Student: The target is a 2Fe-2S iron-sulfur cluster binding domain-containing protein from Bacillaceae.

Target sequence: MKKLTIGSLKYGSVKSTVLVNSPVIMEKPRDNNPTTIATETNKVVDISQNGYNFKVEVIKGQSLLDAALEQNMPLNYSCKKGTCGKCKVSVINGEQYLQPVNNLEEKKLHLSIKNGHRLACQAIVK

Starting minibinder: SNSEEELEKIKKEIMKMIEEMKKDAKKLIKDAKKKGKKEILEDAKDMLEYLKDKEKSLKNGKIEKEYYPMIRDILKDNREFLEELIKEVKN

Tutor: All structures and binding effects here are computed predictions, not measurements.

Student: The first step puts tyrosine in place of the binder's Lys11, which has no steady target contact. What happens?

Tutor: The substitution is predicted to strengthen binding, and this design becomes the current lead. Tyr11 makes no steady contact either, so the interface doesn't explain the gain.

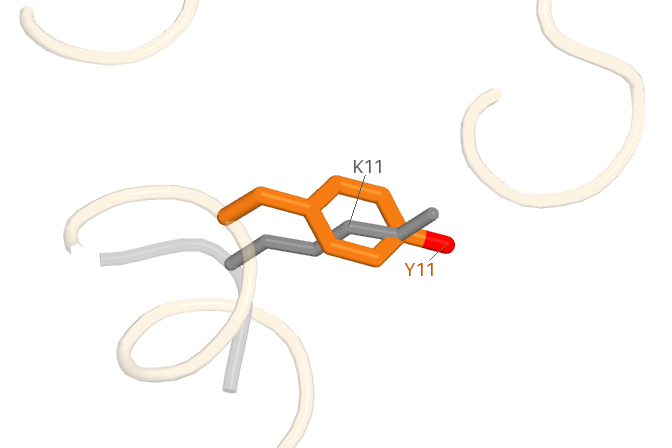
Tyrosine (orange) in place of Lys11 (gray), with no target residue (blue in these close-ups) near enough to draw. Each close-up shows one of several predicted models, with close polar atoms joined by dashes; the description keeps to bonds found in a majority of the models.

Student: Next come arginine in place of Lys54, valine in place of Ile71 and histidine in place of Asn78. Lys54 grazes target Leu69, Pro74, Leu75 and Tyr77, Ile71 rests on target Pro74, and Asn78 hydrogen-bonds to target Asn76.

Tutor: Together they are predicted to strengthen binding greatly, and all carry forward. Arg54 hydrogen-bonds to the target backbone at Pro74 and Leu75, while Val71 stays on Pro74. His78 keeps the Asn76 bond, adds one to target Tyr77's backbone and leans on target Lys86. The backbone bonds probably help, though no substitution is isolated.

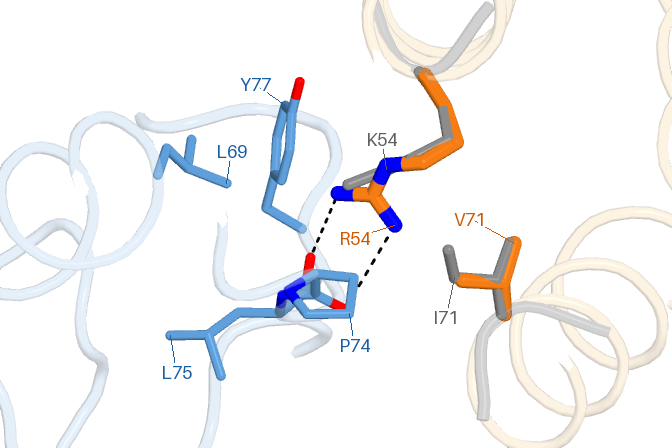
Arginine in place of Lys54 and valine in place of Ile71, with target Leu69, Pro74, Leu75 and Tyr77.

Student: What about phenylalanine in place of Tyr50, which lies against target Tyr77?

Tutor: That is predicted to strengthen binding, so Phe50 joins the current lead. The ring contact remains. Binder Asp53 loses its hydrogen bond to target Tyr77, but binder Met70 reaches target Leu75 and binder Asp77 bonds to target Asn76. Shedding the hydroxyl may let the surfaces settle together.

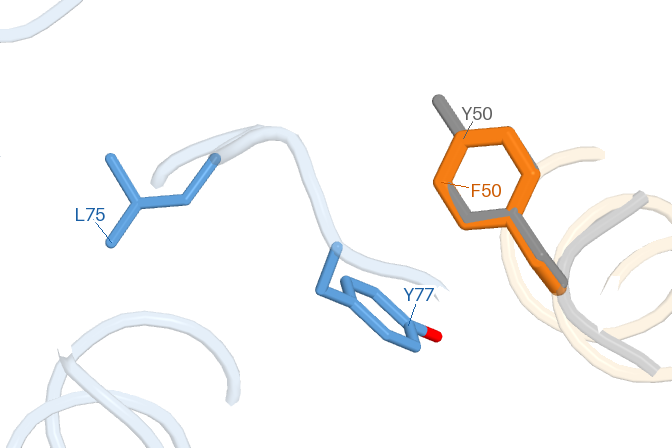
Phenylalanine in place of Tyr50, beside target Leu75 and Tyr77.

Student: Now alanine in place of Asp46, phenylalanine in place of Glu66 and tryptophan in place of Val71. Asp46 touches target Cys79 and forms a salt bridge with target Lys81, Glu66 brushes target Tyr52, and Val71 meets target Pro74.

Tutor: The set is predicted to weaken binding sharply and is dropped. Ala46 loses its contacts. Phe66 and Trp71 lie against target Tyr52 and Pro74, but the binder shifts, and its Arg54 and Ile63 leave Pro74. Lost charge pairing or added bulk could be responsible.

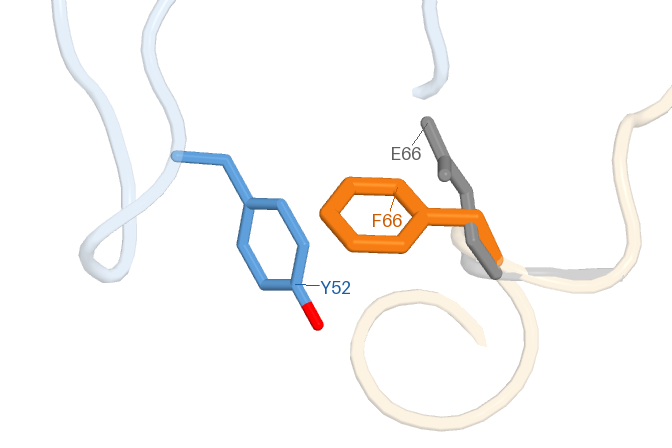
Phenylalanine in place of Glu66 near target Tyr52, with the old binder laid onto the new pose.

Student: And arginine in place of Lys62, a loop residue resting on target Asn72?

Tutor: Predicted binding is about the same, so the current lead stays. Arg62 adds a hydrogen bond to Asn72, perhaps worth little because water competes for it.

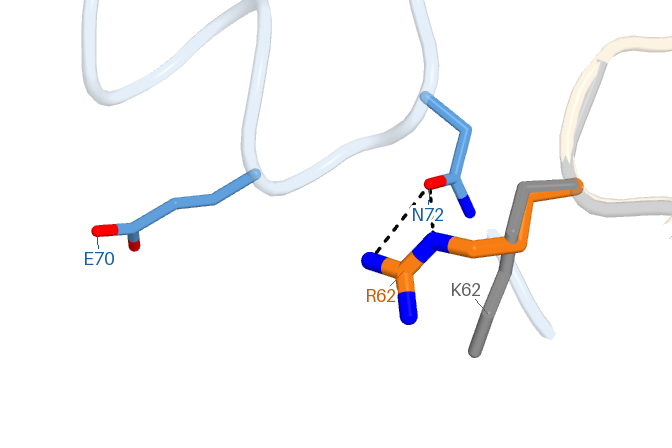
Arginine in place of Lys62 near target Glu70 and Asn72, with the old binder laid onto the new pose.

Student: What if methionine goes in place of that same Lys62?

Tutor: Little change in binding is predicted, and lysine stays. Met62 still touches target Asn72, suggesting that the positive charge is dispensable.

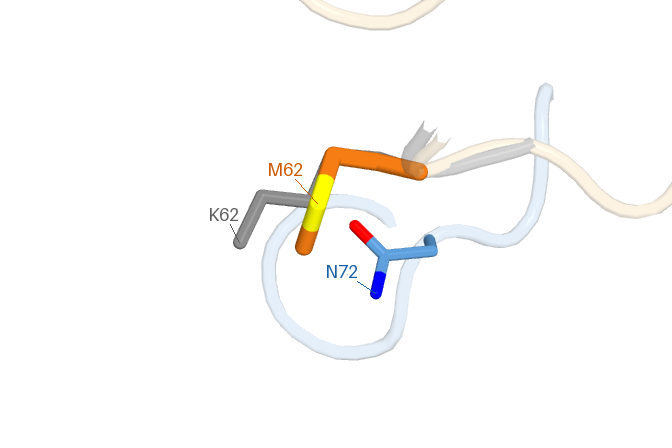
Methionine in place of Lys62 near target Asn72, with the old binder laid onto the new pose.

Student: Consider tyrosine in place of Phe50, methionine in place of His78 and alanine in place of Phe81. Phe50 meets target Tyr77, His78 engages target Asn76, Tyr77 and Lys86, and Phe81 skims that lysine.

Tutor: This step is predicted to weaken binding greatly and is discarded. Tyr50 keeps its ring contact, but Met78 and Ala81 hold nothing steadily. Methionine cannot replace histidine's hydrogen bonds, which likely matters, although the step also undoes the favorable Phe50.

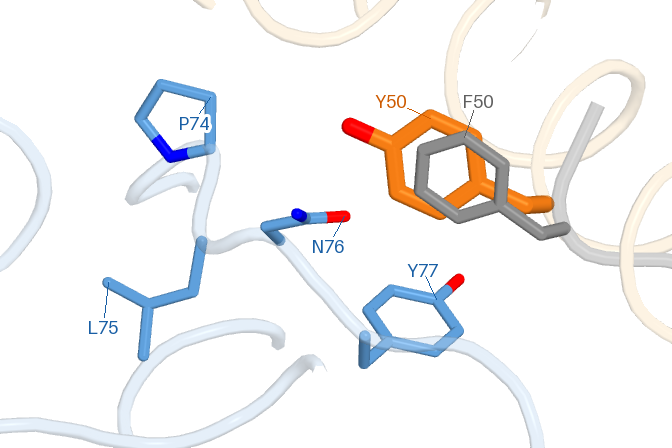
Tyrosine in place of Phe50, with target Pro74, Leu75, Asn76 and Tyr77.

Student: How about glutamate in place of Lys45, lysine in place of Asn60 and aspartate in place of Phe81? Only Phe81 reaches the target, just brushing Lys86.

Tutor: Binding is predicted to hold level, and none is kept. Glu45 and Lys60 make no steady contact. Asp81 forms a salt bridge with target Lys86 while binder Glu42 loses one with target Lys81, possibly an even trade.

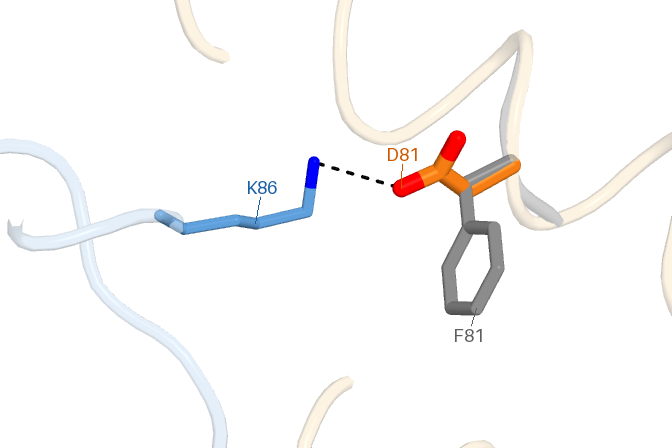
Aspartate in place of Phe81, beside target Lys86.

Student: Then glycine in place of Asp46, valine in place of Ile74 and leucine in place of Phe81? The old residues contact target Cys79 and Lys81, Asn76, and marginally Lys86, respectively.

Tutor: The trio is predicted to weaken binding substantially and is set aside. Val74 still meets target Asn76 and Leu81 rests on target Lys86, but Gly46 only grazes target Ser78. Glycine gives up the salt bridge and tends to destabilize helices, making it a plausible but unproven cause.

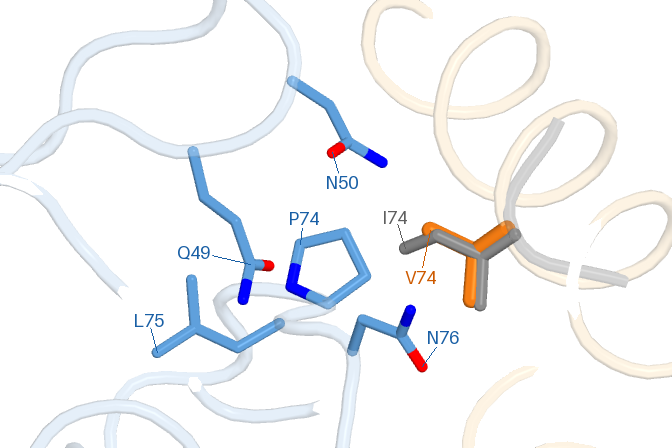
Valine in place of Ile74, with target Gln49, Asn50, Pro74, Leu75 and Asn76.

Student: What does isoleucine in place of Val71, on target Pro74, do alone?

Tutor: It leaves predicted binding essentially unchanged, so valine remains. Both branched side chains cover the proline, suggesting that the large gain in the second step came mainly from Arg54, His78 or both.

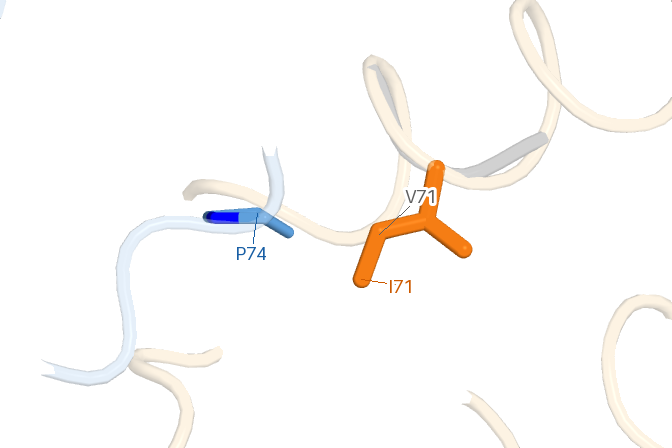
Isoleucine in place of Val71, against target Pro74.

Student: Next are methionine in place of Asp46, serine in place of Tyr67 and valine in place of Ile74. Tyr67 nestles against target Tyr52, Phe54 and Pro74, Asp46 meets target Cys79 and Lys81, and Ile74 meets target Asn76.

Tutor: These are predicted to weaken binding severely and go no further. The binder shifts, with Met46 keeping only target Cys79, Ser67 only Pro74, and Val74 still on Asn76. Losing the aromatic packing and the salt bridge may both contribute.

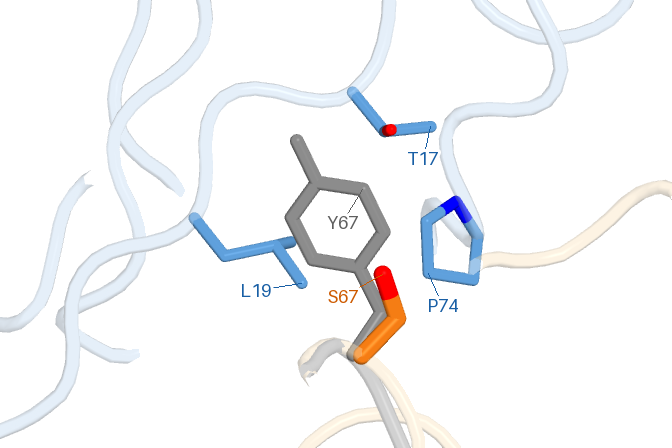
Serine in place of Tyr67 near target Thr17, Leu19 and Pro74, with the old binder laid onto the new pose.

Student: And methionine in place of Pro69, which hardly reaches target Tyr52?

Tutor: That alone is predicted to weaken binding greatly, so proline stays. Met69 is just as marginal a contact, yet binder Arg54 loses its bond to target Pro74, and binder Lys62 and Ile63 come off the target. Proline's rigidity may shape the start of the third helix and position the preceding loop.

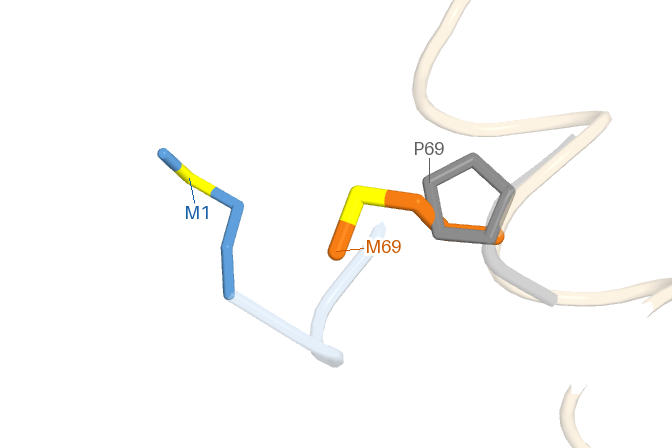
Methionine in place of Pro69 near target Met1, with the old binder laid onto the new pose.

Student: What about tyrosine in place of Ile63, which sits on target Pro74?

Tutor: The predicted effect on binding is negligible, and the current lead stands. Tyr63 touches target Asn72 as well as Pro74, so this loop seems to have room for a ring without profiting from it.

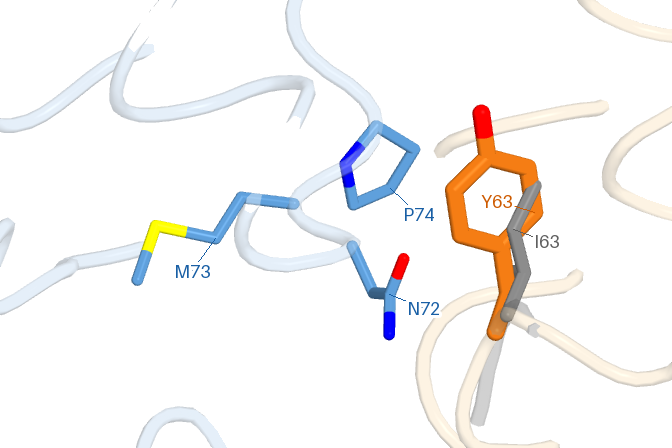
Tyrosine in place of Ile63 near target Asn72, Met73 and Pro74, with the old binder laid onto the new pose.

Student: Suppose lysine goes in place of Ile74, which lies against target Asn76.

Tutor: It is predicted to weaken binding and is not adopted. Lys74 keeps that contact and hydrogen-bonds to target Asn50, but the binder moves, pulling its Met70 off target Pro74 and Leu75. A long, charged side chain apparently disturbs the nonpolar packing nearby.

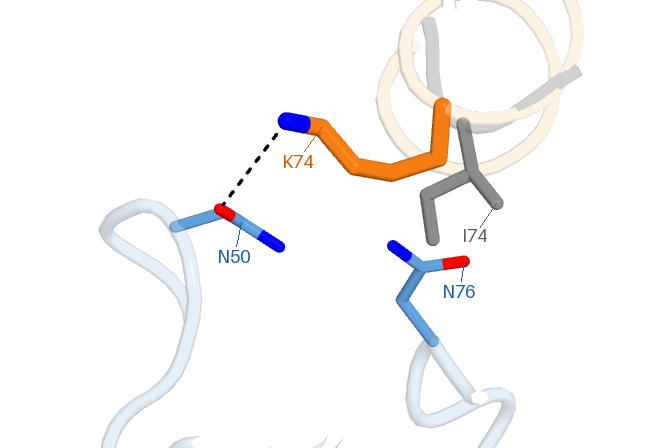
Lysine in place of Ile74 near target Asn50 and Asn76, with the old binder laid onto the new pose.

Student: And glutamate in place of Asp77, which hydrogen-bonds to target Asn76 and pairs with target Lys86?

Tutor: No real change in binding is predicted, so aspartate remains. Glu77 keeps the hydrogen bond but loses the salt bridge, which therefore seems to contribute little.

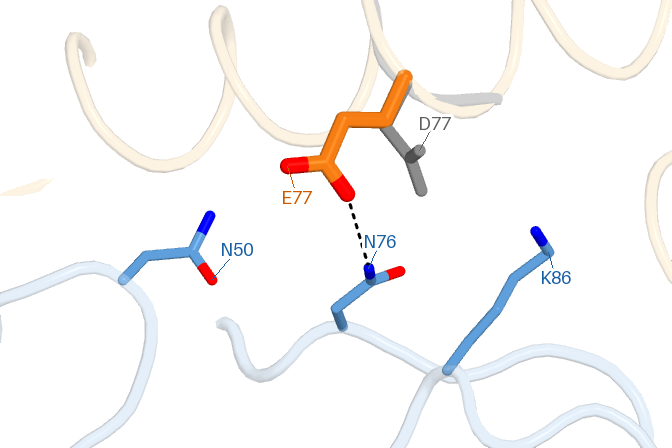
Glutamate in place of Asp77, with target Asn50, Asn76 and Lys86.

Student: Now arginine in place of Glu42, glutamine in place of Glu66 and leucine in place of Asp77. Glu42 pairs with target Lys81, Glu66 skims target Tyr52, and Asp77 engages target Asn76 and Lys86.

Tutor: Predicted binding scarcely moves, and the current lead is retained. Arg42 and Gln66 have no steady contact, and Leu77 merely brushes target Asn50 and Asn76. Even binder Asp46's salt bridge disappears, so those charge pairs look expendable, and losing that bridge probably doesn't explain the earlier setbacks by itself.

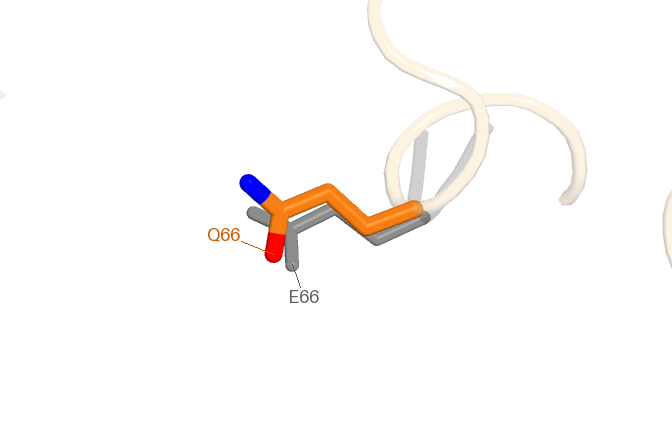
Glutamine in place of Glu66, with no target residue near enough to draw.

Student: What of asparagine in place of Glu66, at the fringe of target Tyr52?

Tutor: Binding is expected to stay much the same, so glutamate is kept. Asn66 also just grazes that ring, likely too lightly to matter.

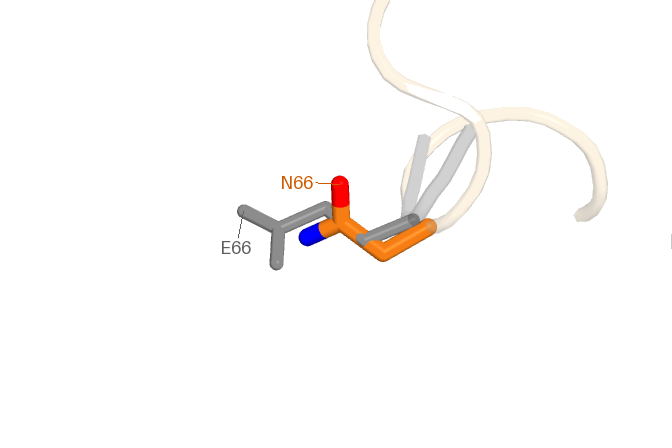
Asparagine in place of Glu66, with no target residue near enough to draw.

Student: Take serine in place of Lys62, isoleucine in place of Val71 and serine in place of Asp77. The old residues meet target Asn72, Pro74, and Asn76 with Lys86, respectively.

Tutor: The combination is predicted to be neutral for binding and is not taken up. Ser62 hydrogen-bonds to target Asn72, Ile71 covers target Pro74, and Ser77 loses contact, consistent with the tolerance seen at these positions.

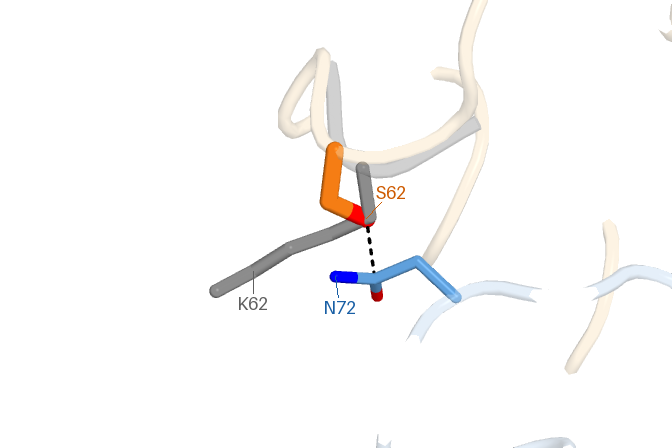
Serine in place of Lys62 near target Asn72, with the old binder laid onto the new pose.

Student: Which design is best overall?

Tutor: The one from the third step, carrying Tyr11, Phe50, Arg54, Val71 and His78. It is predicted to bind far more strongly than the start, with a confidently modelled interface.

Final sequence: SNSEEELEKIYKEIMKMIEEMKKDAKKLIKDAKKKGKKEILEDAKDMLEFLKDREKSLKNGKIEKEYYPMVRDILKDHREFLEELIKEVKN

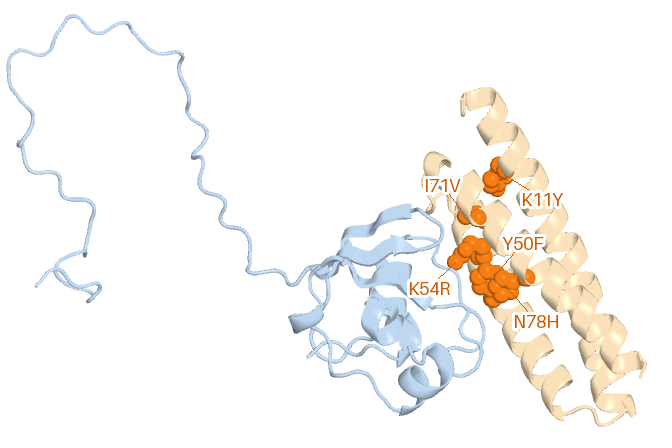
The final complex, with the target pale blue, the binder pale orange and side chains that differ from the start as orange spheres.

Student: So what does this target want from a binder?

Tutor: The predictions favor a close fit along the target loop from Pro74 to Tyr77. On the binder, that means Arg54 and His78 hydrogen-bonding to the loop's backbone, Phe50 against target Tyr77, and Tyr67 and Met70 covering target Tyr52, Phe54 and Pro74. They also favor valine or isoleucine at binder position 71, nonpolar Ile74, and Pro69 as a likely structural support.

Binder positions 62, 63, 66 and 77 tolerate change, and extra peripheral contacts bring little. The predictions argue against lysine at 74 and methionine at 69. Replacing Asp46, shrinking Tyr67, and putting tryptophan at 71 or methionine at 78 also look risky, though these appear only in combined substitutions.